# Nanobody variants against a bacterial NERD domain-containing protein

Target, the NERD domain-containing protein or possibly one domain of it: MKVQADGFEFEFPGALDAFIFDDKVAASPRFHGLSHAMKAVDLVVELPADTLFIEVKDFHAPDDYDFRSVLPGDERNVRRQRLNHLRDVLVHKFRDTWLYRWAEREAETPDKPVRYLCLLTLDNGLLGVVNKELRRSLPLQPAGPRWQRPLGQSCVVLNPQRWSTAFPAWTLRRA

Starting nanobody (VHH), numbered sequentially along the chain: DVQLQASGGGSVQAGGSLRLSCVASQNLNSDYVLGWYRQVPGSQRERVALIIDESTLYAGSVEGRFTISRDNAKNSIYLQMNNLKPEDSAVYYCRAAGKGDYWGQGTQVTVSS

In silico complex, binder last:
């Protein structure tokens, strides 16, 4: 099953369904109807045992996303702000997509674990920094006496090379 | 080349636990994707658990029962398997993939009902 997002083509052999979740065409049968205040991941993939939420972000200007690099004139606060913004966007896309999928789910449908995959066209060092921020910010573990279940089972941040290494059966190429 | 030596397999009753170990011949840096895979005869190897940076990812069938971990001081990767079921019976292989793609020799896990 093939699907495209943000200039990449994915193939998911053995998936039960794979579709663009952030479909903004109002007449589309896949239109999610989310309010302008809510965010959505790019792709949803239904596997036999779990559900994937996949966000794709292609960074076209490498200097704009080098959170560890100091350019002449750059300030540490600007780099921190870029990282915080990226983290917040990725977290909100997960949480809002989760909420929407919960709201549309029929009561008899069994729950499947949700796994968050973030495909970012960043160098490995920057991926590690983003991964650390996401692990701290996502509700992947119960955090208090009223929190009985995680919303997602895992989060993994990848670039295209790491995707191919980790998931050789799920082919990835630029479209 | 990196050599990976897997161990810790064996026979156990359903509901039991095992801990697999995989020792690398040299230090594996954070650029390696580390993992455990399993294979039954006649099937392809299936992904069981990965470590990518400090994030872990599990197959749905083992979530909550298996835990992958690493010990950099010992150049080792572990798989703690709890509440084992007969369908967990397989040969388990560790993997380290980065600049090269390296596999352990496998360790048999047999879970009897």

All structures and outcomes here are computed, with each effect judged by comparing predicted interfaces, and nothing is measured.

## The CDR2 region

Q: The binder's Ser55 hydrogen-bonds to the target's Asn131 and the backbone of its Cys155. In your opinion, does S55K push the predicted affinity up or down?

A: Down, and far down. The variant cannot be placed on the target with confidence, so its contacts are unknown. A long, charged lysine probably does not fit where serine makes short hydrogen bonds, and the target's nearby Arg135 may repel it.

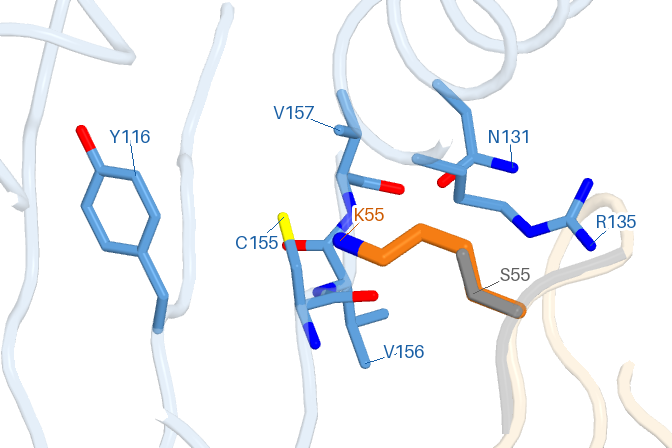
S55K laid onto the parent's pose, with the old side chain gray, the new one orange and target residues, including Asn131, Arg135 and Cys155, blue. Each close-up shows one of several predicted models, with close polar atoms joined by dashes; the text goes by what most predictions agree on, which may be fewer bonds.

Q: The binder's Thr56 only grazes the target's Ser154 and Val156. With T56S, is the binder predicted to become less sticky?

A: No, about equally sticky, and the parent sequence stays. Ser56 still brushes the target's Ser154, and the missing methyl group seems to contribute little.

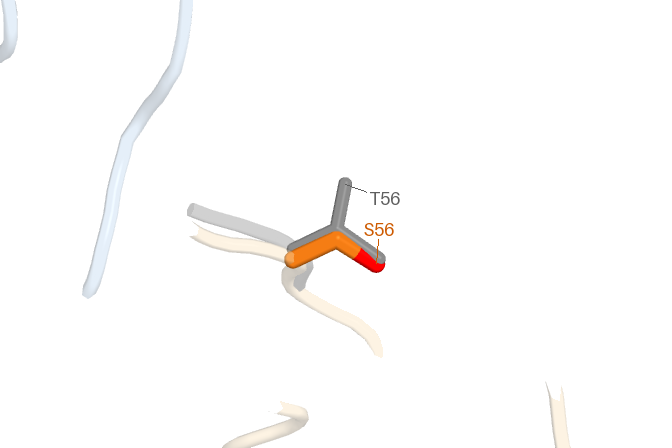
T56S, with no target residue close enough to draw.

Q: The binder's Ile52 rests against the target's Val156, Leu158 and Arg162. What does I52L do to the modelled strength of the complex?

A: Weakens it. Leu52 keeps the target's Val156 and Arg162 but loses Leu158, while the binder's Glu54 gains a backbone hydrogen bond to the target's Arg135. Leucine is the same size as isoleucine but branches farther from the backbone, a shape that may suit this spot less well.

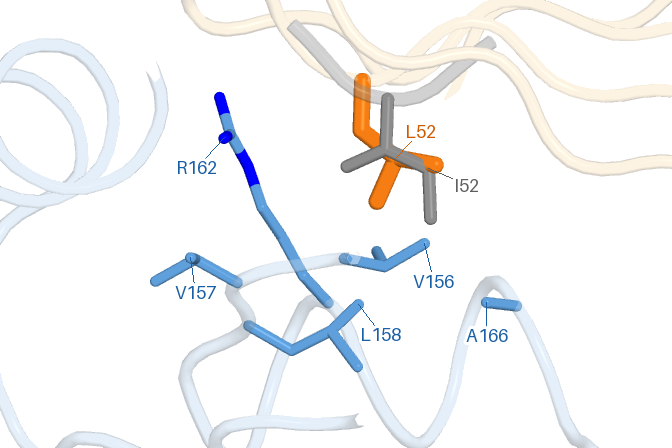
I52L beside the target's Val156, Leu158 and Arg162.

Q: The binder's Ala59 makes glancing contact with the target's Arg115. How would you tag the prediction for A59L: better, worse or tie?

A: Tie, so it is not kept. Leu59 finds no lasting contact, which suggests that its extra bulk has nothing to bury against. Elsewhere, the binder's Asp31 comes to lie against the target's Asn124, without evident benefit.

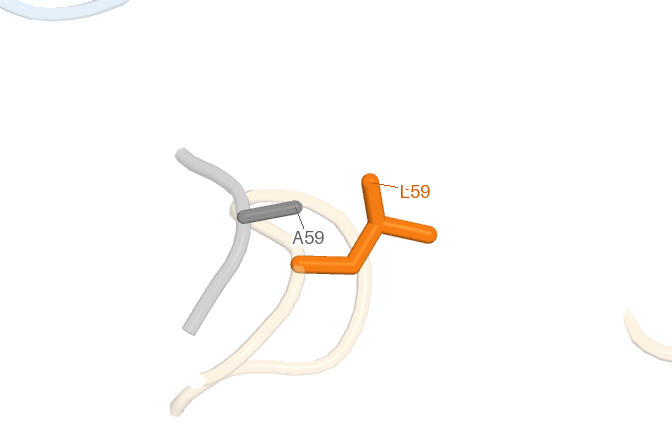
A59L, with no target residue near enough to show.

Q: The binder's Leu57 sits against the target's Val156 and Phe167. Do you think L57M moves the computed affinity up or down?

A: Up, and this variant becomes the parent sequence. Met57 keeps both contacts and also reaches the target's Arg115 and Leu117. Its longer, flexible, unbranched side chain probably covers more of this largely hydrophobic patch.

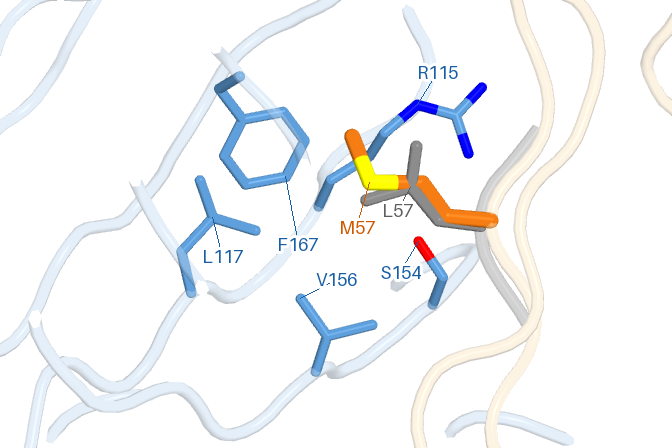
L57M among the target's Arg115, Leu117, Val156 and Phe167.

Q: The binder's Asp53 forms a salt bridge with the target's Arg162. Is the D53V variant expected to be less sticky toward the target?

A: Yes, much less. Val53 only skims the target's Gly128, Val157 and Arg162, and the bridge from the binder's Glu54 to the target's Arg135 also disappears. Valine cannot pair with a positive charge, so losing the bridge to Arg162 is the likely main cost.

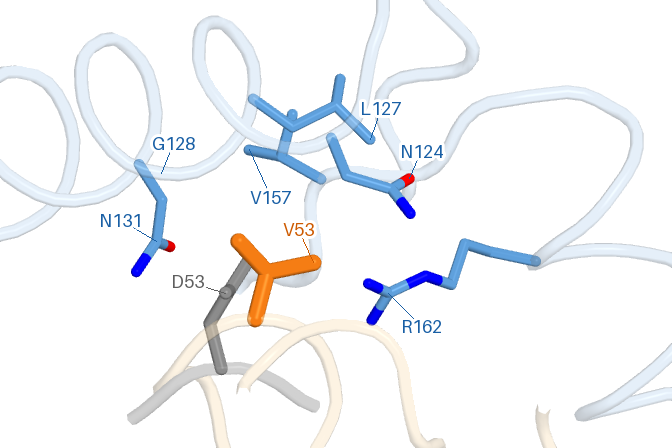
D53V near the target's Gly128, Val157 and Arg162.

Q: In the parent sequence carrying Met57, the binder's Ile52 contacts the target's Val156 and Leu158. What is I52L predicted to do to the strength of this complex?

A: Weaken it again. This time Leu52 touches the target's Val156, Leu158 and Arg162, so losing Leu158 cannot account for both results. A preference for isoleucine's shape fits both, although the contacts alone do not show why.

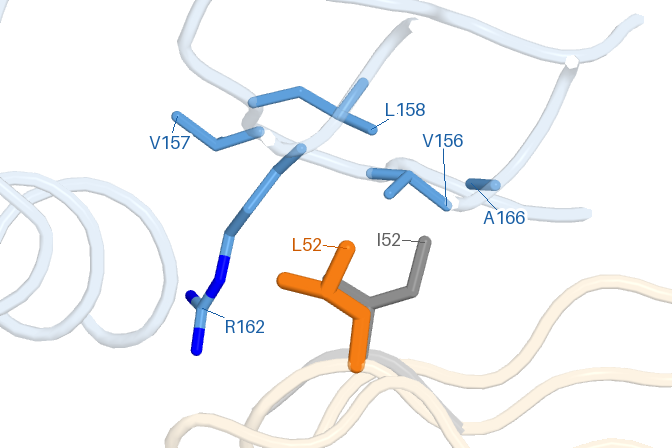
I52L in the Met57 background, with the target's Val156, Leu158 and Arg162.

## Position 33 in CDR1 and position 57 in CDR2

Q: The binder's Val33 leans on the target's Thr165. Which tag does the prediction for V33I earn: better, worse or tie?

A: Better, and the replacement joins Met57 in the parent sequence. Ile33 touches the target's Arg162 as well as Thr165. The binder's Asp31 also trades a hydrogen bond to the target's Asn124 for a backbone hydrogen bond to Arg162. The added carbon plausibly fills space against the target's helix while preserving valine's branching.

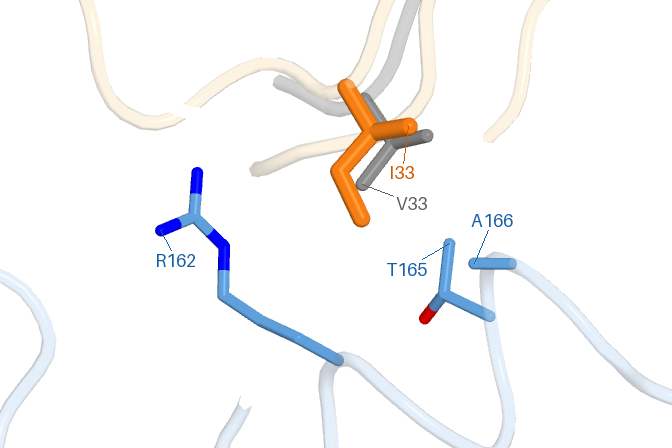
V33I next to the target's Arg162, Thr165 and Ala166.

Q: The binder's Met57 spans the target's Arg115, Leu117, Val156 and Phe167. Would you expect M57I to raise or lower the modelled affinity?

A: Lower it. Ile57 reaches only the target's Val156 and Phe167, as leucine did, which supports the idea that length matters here.

Other contacts shift too. The binder's Arg47 and Leu50 pick up the target's Ala166, and its Ile52 picks up Arg162. Meanwhile, the binder's Glu54, Tyr58 and Glu63 lose their respective links to the target's Arg135, Arg115 and Gln153.

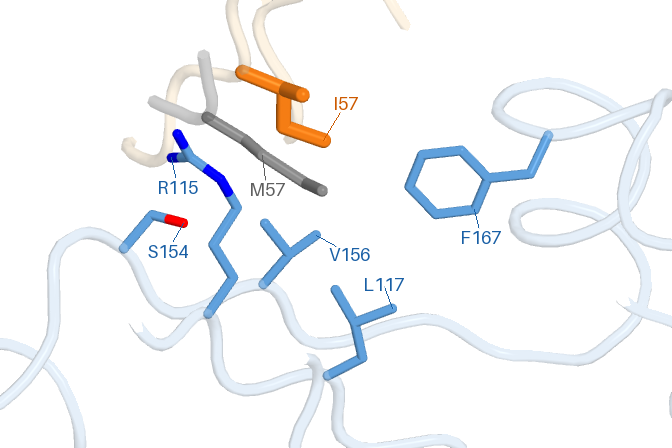
M57I with the target's Arg115, Leu117, Val156 and Phe167.

Q: The binder's Ile33 lies against the target's Arg162 and Thr165. Does I33P make the binder less sticky in the prediction?

A: Yes, far less. Pro33 touches the target's Thr165 and Ala166 but no longer Arg162. The binder's Ile52 gains contact with that arginine, while its Met57 loses the target's Leu117. Valine lacked the Arg162 contact too, so the size of the drop may reflect proline's rigid ring and missing backbone NH distorting CDR1.

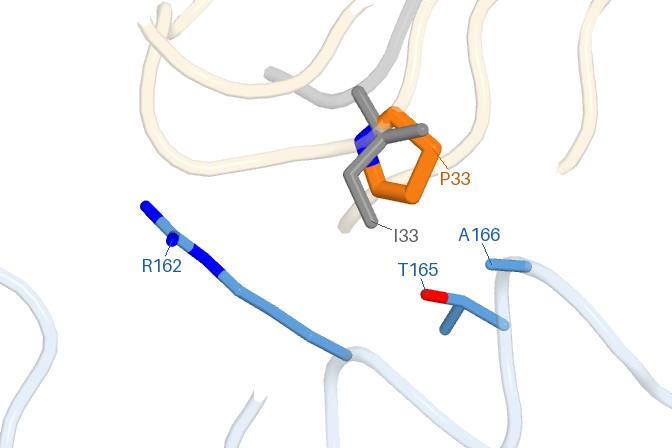
I33P facing the target's Arg162, Thr165 and Ala166.

## Along CDR2, positions 50 to 58

Q: The binder's Ser55 is hydrogen-bonded to the target's Asn131. What does S55T do to the computed strength of the complex?

A: Weakens it greatly. Thr55 keeps that bond and both hydrogen-bonds to and presses against the target's Arg135, while the binder's Glu63 loses the target's Gln153. These contacts do not explain so large a drop. Together with the lysine result, it suggests a site with little room for anything bigger than serine.

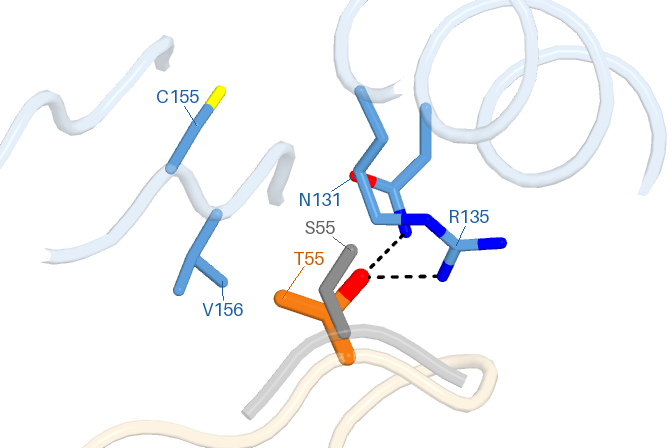
S55T beside the target's Asn131, Arg135 and Cys155.

Q: The binder's Glu54 makes a salt bridge with the target's Arg135. Is E54D predicted to be better, worse or a tie?

A: A tie, and Glu54 stays. The shorter Asp54 hardly reaches the target's Arg135. Either this bridge adds little, or keeping a negative charge nearby is enough.

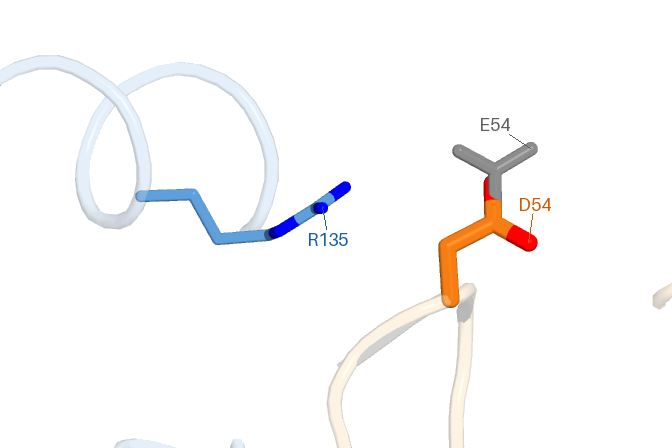
E54D and the target's Arg135.

Q: The binder's Thr56 just brushes the target's Ser154. In your view, does T56D send the predicted affinity up or down?

A: Neither direction, it seems, and the parent sequence is unchanged. Asp56 has the same faint contact. As with serine, the side chain appears too peripheral to matter much.

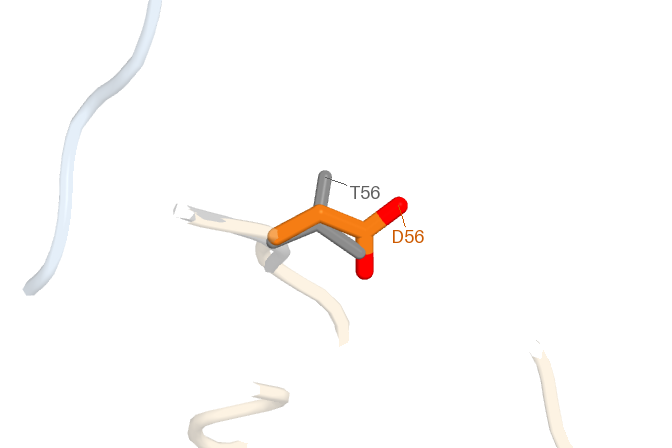
T56D, with no target residue within drawing range.

Q: The binder's Leu50 nestles against the target's Phe167. With L50I, is the modelled binder less sticky?

A: No, about as sticky, so Leu50 remains. Ile50 meets the same ring. Unlike position 52, this spot seems to accept either branching pattern.

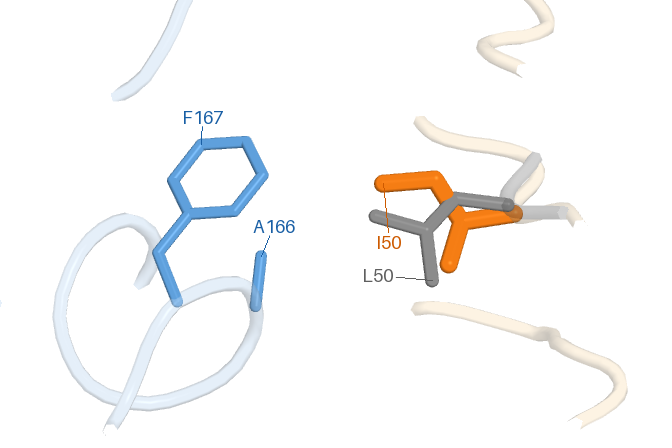
L50I by the target's Ala166 and Phe167.

Q: The binder's Tyr58 hydrogen-bonds through its backbone to the target's Arg115. What does Y58D do to the predicted strength of the complex?

A: Strengthens it, and the replacement is kept. Asp58 retains the backbone bond and adds a salt bridge to the same arginine. The binder's Glu63 gives up its own bridge to that arginine and its contact with the target's Gln153, while the binder's Leu50 gains the target's Ala166. Holding Arg115 by the backbone and side chain of one residue may be the more favorable arrangement.

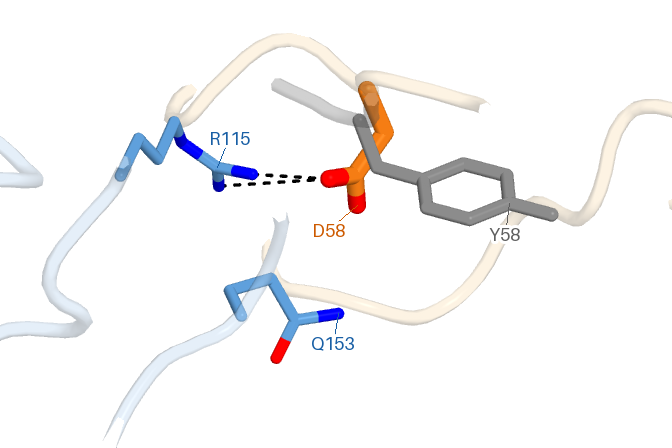
Y58D with the target's Arg115 and Gln153.

## What the target wants

The best design overall is V33I/L57M/Y58D. Its interface is modelled with confidence, and it is predicted to bind far better than the starting nanobody.

Its sequence: DVQLQASGGGSVQAGGSLRLSCVASQNLNSDYILGWYRQVPGSQRERVALIIDESTMDAGSVEGRFTISRDNAKNSIYLQMNNLKPEDSAVYYCRAAGKGDYWGQGTQVTVSS

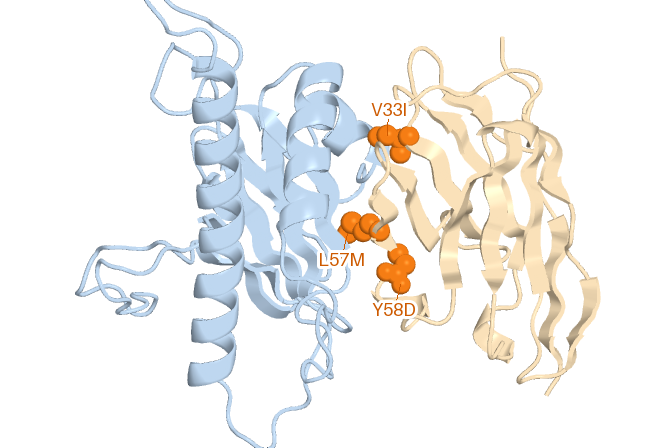
The whole final complex, with the target pale blue, the binder pale orange and the side chains that differ from the start as orange spheres.

The predictions favor hydrophobic side chains of particular shapes. At binder position 57, long, flexible methionine does best, and in the final design it touches the target's Arg115, Leu117, Ser154, Val156, Phe167 and Trp170. Isoleucine suits position 52, against the target's Val156 and Leu158, and position 33, against its Arg162 and Thr165. Position 50 takes leucine or isoleucine beside the target's Phe167.

Around these, the predictions favor acidic partners for the target's arginines: binder Asp53 for Arg162 and Asp58 for Arg115. Binder position 54, near the target's Arg135, accepts glutamate or aspartate, while position 55 calls for a small serine facing the target's Asn131. The binder's Ser30, Asp31, Arg47 and Arg95 also make contacts, but their importance is untested.

The replacements at binder positions 56 and 59 make little predicted difference. Those to avoid are lysine or threonine at 55, valine at 53, proline at 33, leucine at 52, and a shorter, branched side chain in place of methionine at 57.